Side-chain replacements in an antibody Fv against a Kineococcus anti-anti-sigma factor

The chemical problem at this site is its mixed surface. The target, an anti-anti-sigma factor from Kineococcus, presents loops carrying acidic, polar and aromatic side chains beside helices with both hydrophobic and basic ones. A binder has to cover the nonpolar parts while finding partners for any polar groups it shields from water. All structures and binding effects here are computed estimates, and none has been tested by experiment.

The target sequence is: MTSNDAFSGPPGSVDVRLTGDHVVVCLAGEVDAYLGPDLVRCVDQALAARLPVVVEAARVTFMDSTGLGFLARLASRSGERRITLDGAPDVVRHLVHRARLDGMIDFTPAP

The starting Fv is: VH: QVQLVESGPGRVKPSQTLSLTCTVSGDSVSSPGYSWNWIRQPAGKELEWIGRIGPLGRTLYNPSLKSRVTISVDRSKNEFSLTLNSVTAADTAVYFCGRAFGGFELDYWGQGTLVTVSS VL: AIQMTQSPSTLSASVGDRVTITCRASQDIKHYLAWYQQKPGKAPKLLIYDADSLESGVPTRFSGSGSGTEFTLTISSLQPDDFASYYCQQLLEFGTFGRGTKVEIK

Predicted structure:
């Protein structure tokens, strides 16, 4: 596990909010191991609602295997409900494809 | 075509600071999804990842070097730089800059520059 | 820290041989592994990413396989251009490289 001491500069973010009919997970910035604990908590929060999950990814500028692991855990633990990535930049779309998660994740069209 | 070119002094005295610059053409150091990396290889030895800087300036350093390493970016020149403090003979190596996709996958490398640390 | 054990250190082979190089990770890295080729005096070149995906422009005689902790690079029929050093790299934490395998003329 990568230590927080190994990173500097503005961290990325992950937040969860509940709408009336779905859960929104907001990813932004540089998504790496610094966010690990927050990502774990957000998987648990998102799944506890037992609603469809939308991941807003339009502000993601960078993602490594930590971010992909988060998406994989979220998608696999959603049961038959698929997760949706909203606004995913090309880099995120390519990473999801390379991680072989296409069959578990739906994309909304780019804005 | 993306090209990366290292520049800097080829010789540094022990206890001084090694400084290198990588000039990037064919891509932007701010491009989403890519990080800009330094890697080194002592003669006939293994590759060692030094660190990276991301599109928003966030850095990650090899823990074994963290206390001595700084990586920075100059967006106006489309360059990124390595500073390694308090060098010893063990820091003698060929230094490469590289572009990584997905965190650590290095798809473009510079040609490398030899830095010799000698008294 | 994730450690990469690469074997063999040196491999003597002839043109036309099937060559197999192995990389083992100290912990599960799933499919997050890359392979590089390096010729003397040159920068490494990406061959394989995500354990088994061939980089654009790399000859199809190169293939990668494995997941978890055990990975293999195979050259199905060694060519003169393939005498080089090969490195694996785990892509999870700090991008640690294997120590390399030098493929030499027998």
């Amino acid at each position: 596990m990568t230590s927080n001491d190994a990173f500097s500069g503005p961290p990325g973010s992950v937040d969860v909010r509940l709408t009336g009919d779905h859960v929104v997970v907001c990813l932004a910035g540089e998504v790496d191991a610094y966010l690990g604990p927050d990502l774990v908590r957000c998987v648990d929060q998102a799944l506890a609602a037992r609603l469809p999950v939308v991941v807003e990814a339009a502000r993601v500028t960078f993602m490594d295997s930590t971010g992909l692991g988060f998406l994989a855990r979220l998608a696999s633990r959603s049961g038959e409900r698929r997760i949706t990535l909203d606004g995913a930049p090309d880099v995120v779309r390519h990473l999801v494809h390379r991680a072989r998660l296409d069959g578990m994740i739906d994309f909304t069209p780019a804005p | 075509q993306v090209q990366l070119v290292e520049s800097g002094p080829g010789r540094v005295k022990p206890s001084q600071t090694l400084s290198l610059t990588c000039t990037v053409s064919g891509d932007s150091v701010s491009s989403p999804g890519y990080s800009w990396n330094w890697i080194r290889q002592p003669a006939g030895k293994e590759l060692e990842w030094i660190g990276r800087i991301g599109p928003l300036g966030r850095t990650l350093y090899n823990p074994s070097l963290k206390s001595r390493v700084t990586i920075s970016v100059d967006r106006s020149k489309n360059e990124f730089s390595l500073t390694l403090n308090s060098v010893t003979a063990a820091d003698t190596a060929v230094y490469f800059c590289g572009r990584a996709f997905g965190g650590f996958e290095l798809d473009y490398w510079g040609q490398g520059t030899l830095v010799t640390v000698s008294s | 820290a994730i450690q990469m054990t690469q074997s063999p250190s040196t491999l003597s082979a002839s043109v036309g041989d099937r060559v197999t190089i192995t990389c083992r990770a100290s912990q599960d890295i799933k499919h997050y592994l890359a392979w590089y080729q390096q010729k003397p005096g040159k920068a490494p070149k990406l061959l394989i990413y995500d354990a088994d995906s061939l980089e654009s422009g790399v000859p199809t005689r190169f293939s990668g396989s494995g997941s978890g902790t055990e990975f293999t690079l195979t050259i199905s029929s060694l060519q003169p251009d393939d005498f080089a050093s090969y490195y694996c790299q785990q892509l999870l934490e700090f991008g640690t490289f294997g120590r390399g395998t030098k493929v030499e003329i027998k």

Numbering runs sequentially along each chain and follows no antibody scheme. Binder residues are marked VH or VL, and unmarked residues belong to the target. Each design is compared with the reference, meaning the best design so far, which at first is the starting Fv.

1. VH G102I, in CDR-H3, is predicted to bind more weakly than the reference. The glycine only grazes Met63, Asp64 and Leu95, whereas isoleucine rests against Val91 and Leu95. Its neighbors adjust, however: VH Phe101 loses Leu95, VL Tyr32 trades Ser65 for Leu68, and VL His31 picks up Ala99 and the Arg98 backbone. The branched side chain probably gains its hydrophobic contact at the expense of the surrounding fit.

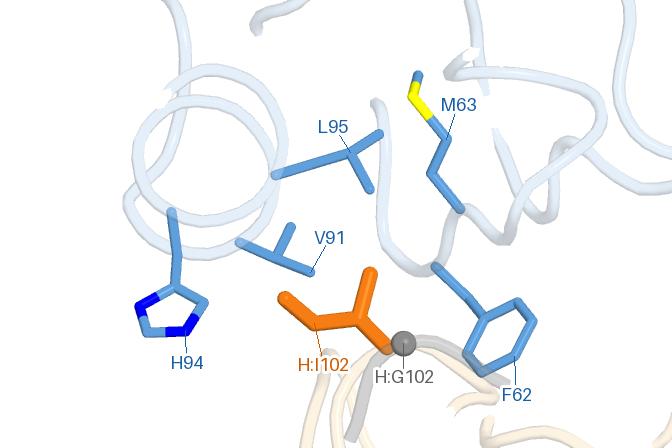
VH G102I near the target's Met63, Val91 and Leu95, with the old side chain gray, the new one orange and target residues blue. In every panel, a dashed line is a polar contact in that particular model; the text follows the consensus of the predictions, so the two can differ.

2. With VH G33M, in CDR-H1, predicted binding is much weaker. The glycine forms a backbone-to-backbone hydrogen bond with Thr61, which requires the two main chains to come close. The methionine design yields no reliable model of the complex, so its contacts cannot be described. A reasonable inference is that the added side chain obstructs this approach or disturbs the loop's shape.

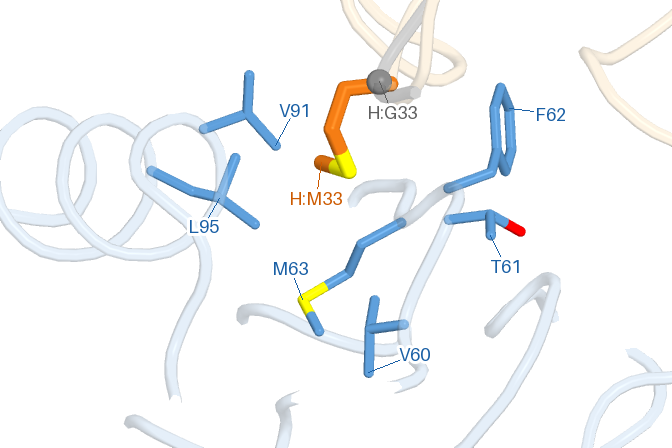
VH G33M with the target's Thr61, Phe62 and Met63.

3. VH Y61F, in CDR-H2, leaves predicted binding about the same. Tyrosine and phenylalanine both make a main-chain hydrogen bond to the backbone of Ala6. That bond does not involve the ring's hydroxyl, which likely explains why removing it matters so little. The tyrosine stays in the reference.

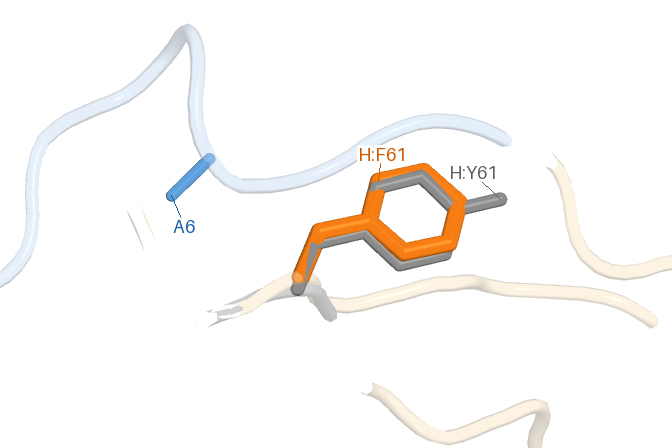
VH Y61F beside the target's Ala6.

4. VL Y49D, a framework replacement, is also predicted to bind about as well as the reference. The tyrosine lies against Arg98, while the aspartate makes no consistent contact with the target. An acid near arginine might suggest a salt bridge, but the shorter side chain establishes none. The ring's contact seems dispensable, and the replacement is not kept.

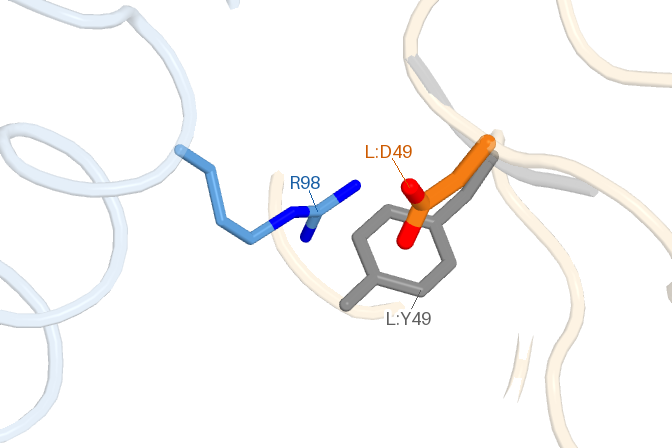
VL Y49D and the target's Arg98.

5. VH G33A is predicted to bind far more weakly. As with methionine, no dependable pose emerges, so the fate of the glycine's hydrogen bond to Thr61 is uncertain. Since alanine adds only a methyl group, the two results suggest that this position has no room for a side chain, or needs a backbone conformation that glycine adopts most easily.

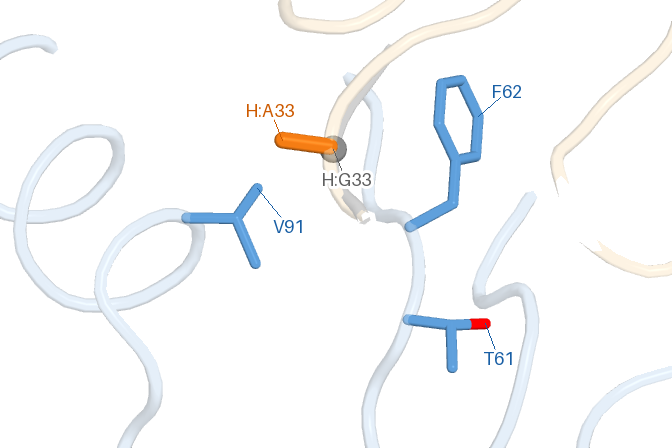
VH G33A near the target's Thr61, Phe62 and Val91.

6. For VH G57N, in CDR-H2, the prediction is essentially unchanged. Glycine brushes Ser8, Gly9 and Glu30, and asparagine stays similarly peripheral, adding only a faint touch on Pro10. This glycine appears to have space around it, but the amide finds no partner on the target. The reference stands.

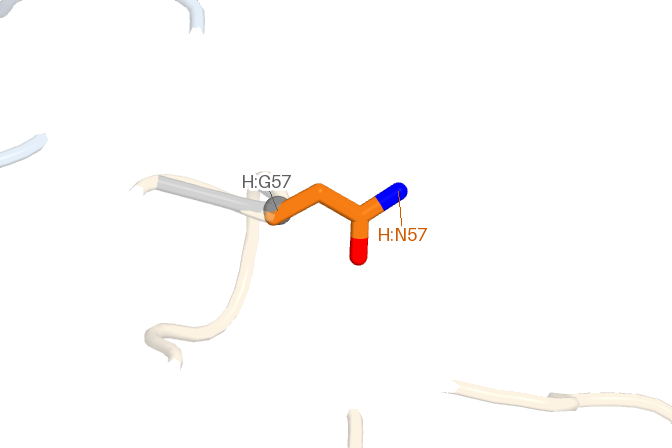
VH G57N, with no target residue near enough to be drawn.

7. Predicted binding weakens with VH F101S, in CDR-H3. The phenylalanine covers a helical patch formed by Val91, His94, Leu95 and Arg98, and serine only just reaches the last three. A new hydrogen bond from VL Glu93 to Thr2 does not make up the difference. The likely cost is the loss of a broad nonpolar face, which suits both the aliphatic residues and the flat groups of histidine and arginine.

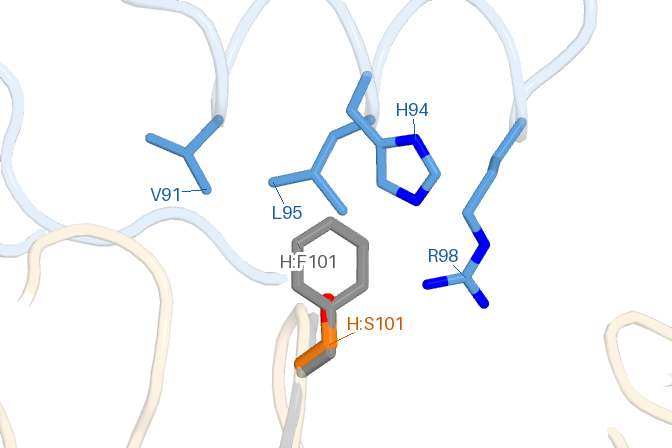
VH F101S at the target's Val91, His94, Leu95 and Arg98.

8. VH E105R, also in CDR-H3, makes little difference to predicted binding and is not carried forward. The glutamate forms a salt bridge with Arg98, and the replacement puts a positive charge near that same arginine. The contacts alone would suggest a penalty, so they do not explain the result. Water may screen these charges, making the original pair worth less than it looks.

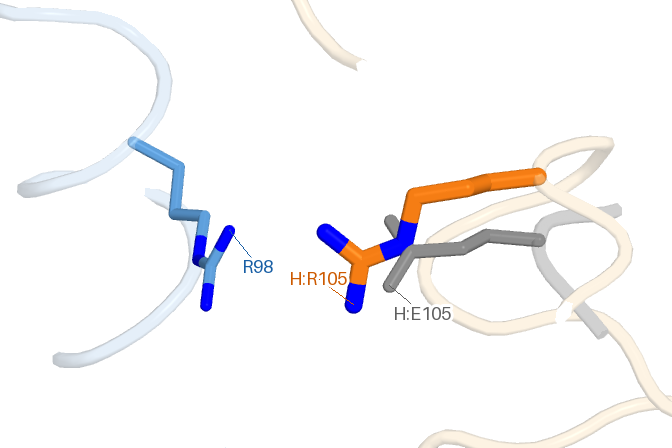
VH E105R next to the target's Arg98.

9. VH G102N is predicted to bind about as tightly as the reference. Where glycine makes only glancing contact, asparagine hydrogen-bonds to the Ser65 backbone and touches Leu95. Unlike isoleucine, it leaves the neighboring contacts intact, so the position apparently accepts a side chain of suitable shape and polarity. The new bond may only repay the cost of taking the amide out of water, and glycine is retained.

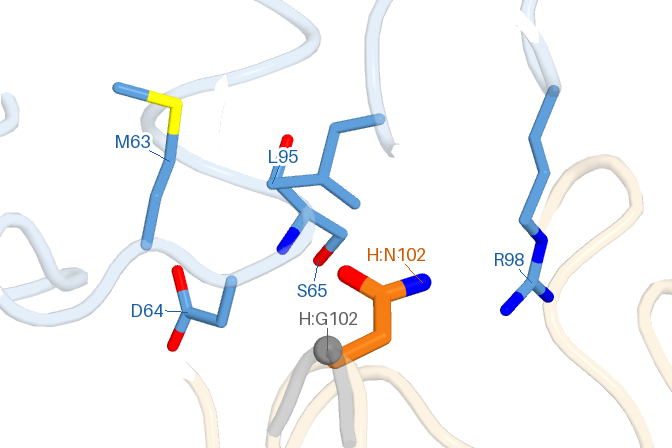
VH G102N among the target's Met63, Asp64, Ser65 and Leu95.

10. VH L56E, in CDR-H2, is predicted to bind much more tightly and becomes the reference. Leucine lies against Glu30 and Thr61 and has a backbone hydrogen bond to Glu30. Glutamate preserves all of this and adds a hydrogen bond to Thr61, although VH Phe101 loses touch with Val91. Its methylene groups can plausibly take over the packing while the carboxylate accepts the new bond. The nearby Glu30 would argue against an acid, so local geometry seems to count for more than charge here.

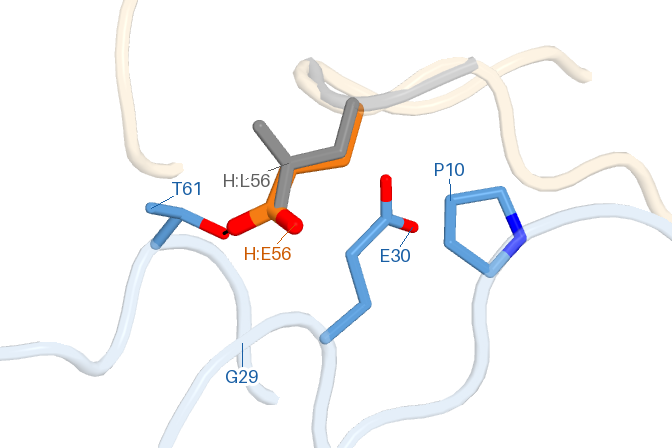
VH L56E with the target's Pro10, Glu30 and Thr61.

11. Against this new reference, VH E56G is predicted to bind more weakly. The backbone bond to Glu30 survives, but the packing against Glu30 and Thr61 and the hydrogen bond to Thr61 are gone. VH Pro55 also loses Glu30, while VL Glu93 gains a contact with Thr2. This supports a real contribution from the glutamate side chain, without separating its packing from its hydrogen bonding.

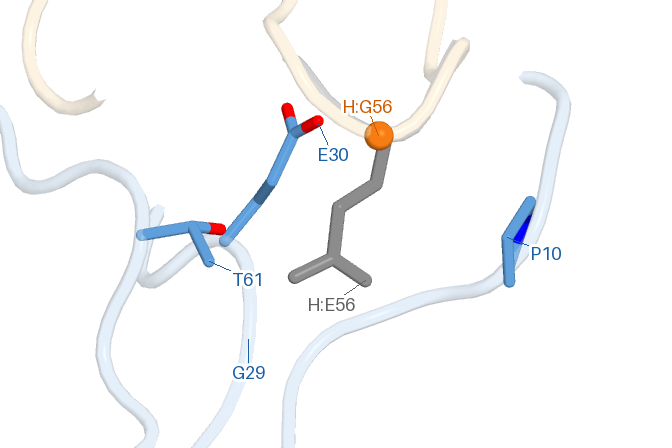
VH E56G near the target's Gly29, Glu30 and Thr61.

12. VL Y32Q, in CDR-L1, has no appreciable effect on predicted binding. Tyrosine leans on Ser65, whereas glutamine holds no lasting contact. As at VL position 49, an aromatic ring can leave the interface at little cost, suggesting that this contact is secondary. The reference keeps its tyrosine.

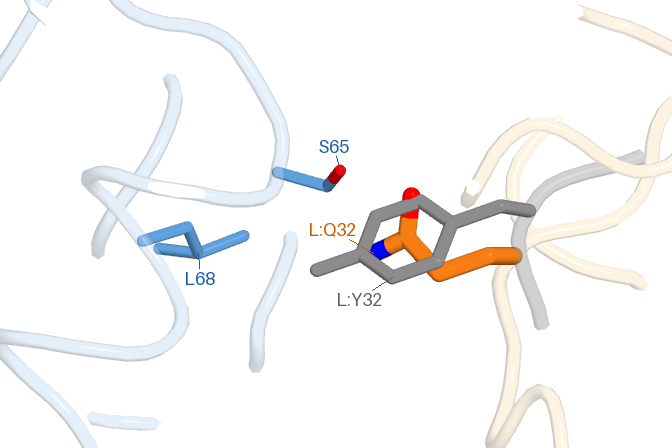
VL Y32Q by the target's Ser65 and Leu68.

13. The VH R58D design, altered in CDR-H2, is predicted to bind much more weakly. Arginine lies against Phe7, Pro11, Glu30 and Tyr34, hydrogen-bonds to the Gly9 backbone and forms a salt bridge with Asp32. The aspartate design cannot be placed with confidence, so any explanation is tentative. A short acid would probably miss much of that packing and face two target carboxylates. Length and charge change together, so neither can be singled out.

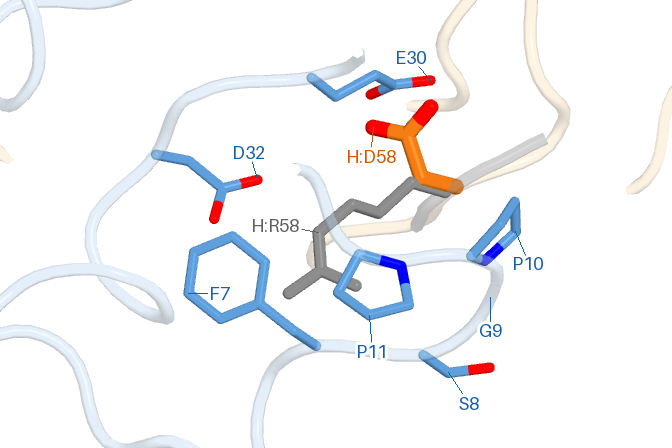
VH R58D laid onto the reference pose, with the target's Phe7, Gly9, Pro11, Glu30 and Asp32.

14. VH L60Y, again in CDR-H2, is predicted to bind more tightly, and this design, which retains VH Glu56, becomes the reference. Leucine and tyrosine both sit against Ala6 and Phe7. The new contacts arise elsewhere: VH Arg58 gains a backbone hydrogen bond to Glu30, VH Phe101 regains Val91, and VH Gly103 bonds backbone to backbone with Met63. The larger ring may fit the target's N-terminal loop better and help seat the whole Fv, though the local contacts do not show how.

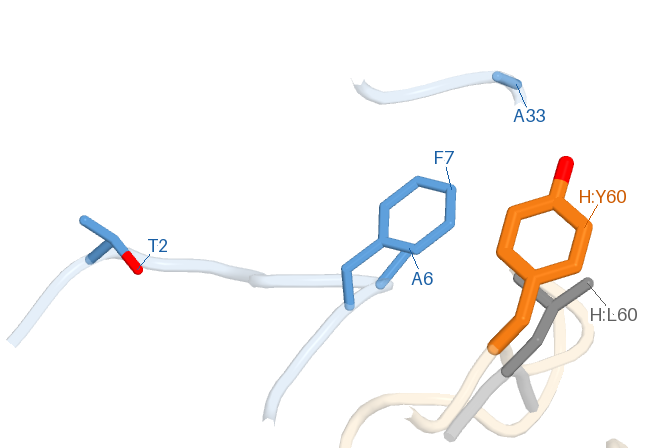
VH L60Y beside the target's Ala6 and Phe7.

15. With VL L92F, in CDR-L3, predicted binding stays level with the reference. Both residues hydrogen-bond to Ser65 through their backbone, and the ring adds no contact. As at VH position 61, a main-chain interaction seems indifferent to a conservative side-chain change. Leucine is kept.

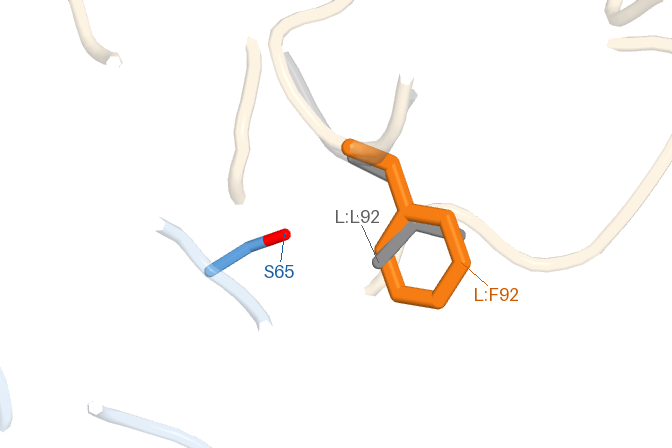
VL L92F and the target's Ser65.

16. VH E56Y is predicted to bind far more weakly than the reference. Tyrosine keeps the backbone bond to Glu30 and lies against Phe7, Gly9, Pro10 and Thr61, but lacks the glutamate's hydrogen bond to Thr61 and its packing on Glu30. The pose moves, and VH Arg58 loses Phe7, Pro11 and its bond to the Gly9 backbone. The ring probably competes for the loop that the arginine holds, so its added contacts come at a high price.

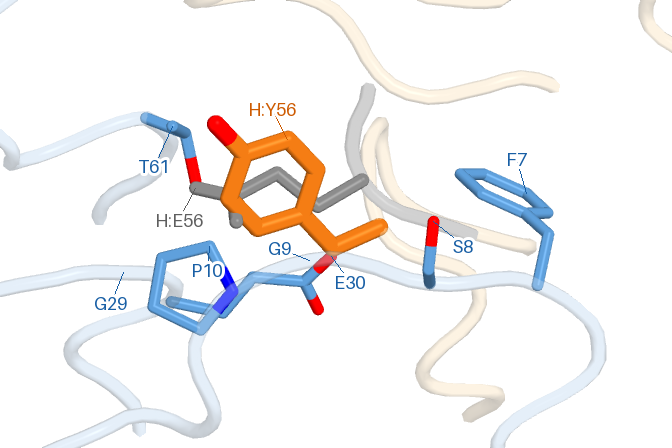
VH E56Y with the target's Phe7, Gly9, Pro10, Glu30 and Thr61.

The best design overall is VH L56E+L60Y. It has a confidently modeled interface and is predicted to bind much more tightly than the starting Fv.

Its sequence is: VH: QVQLVESGPGRVKPSQTLSLTCTVSGDSVSSPGYSWNWIRQPAGKELEWIGRIGPEGRTYYNPSLKSRVTISVDRSKNEFSLTLNSVTAADTAVYFCGRAFGGFELDYWGQGTLVTVSS VL: AIQMTQSPSTLSASVGDRVTITCRASQDIKHYLAWYQQKPGKAPKLLIYDADSLESGVPTRFSGSGSGTEFTLTISSLQPDDFASYYCQQLLEFGTFGRGTKVEIK

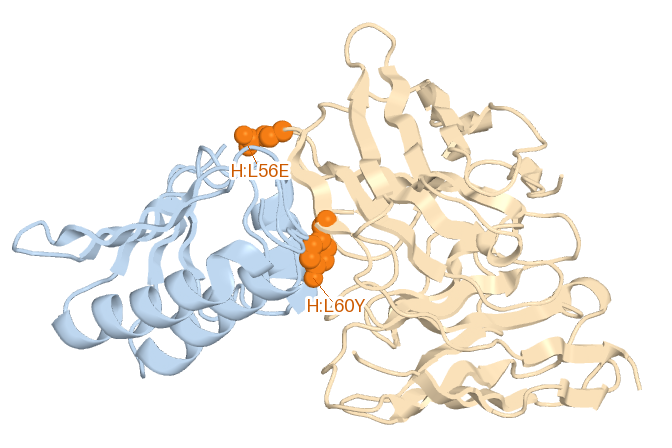
The whole final complex, with the target pale blue, the binder pale orange and the side chains that differ from the start as orange spheres.

For this target, the predictions favor an interface carried mainly by VH. In CDR-H2, they favor a long, positive arginine at VH 58 reaching Asp32 and the N-terminal loop, a glutamate at VH 56 that both packs and hydrogen-bonds at Thr61, and a tyrosine at VH 60 against Ala6 and Phe7. They also favor glycine at VH 33, where the backbone meets Thr61, and a large nonpolar ring at VH 101 over the helix bearing Val91 and Leu95. VH Arg52 pairs with Asp64 and VH Phe104 contacts Asp64, Ser65 and Leu95 in the final model, but neither is varied here.

The replacements tried at VH 57, 61 and 105 and VL 32, 49 and 92 are tolerated without predicted gain, as is asparagine at VH 102. The predictions argue against adding a side chain at VH 33, putting a short acid at VH 58, shrinking VH 101 to a small polar residue, or placing a branched hydrophobe at VH 102. At VH 56 they disfavor both removing the side chain and installing a bulky ring. New contacts look worthwhile only when the surrounding fit is largely preserved.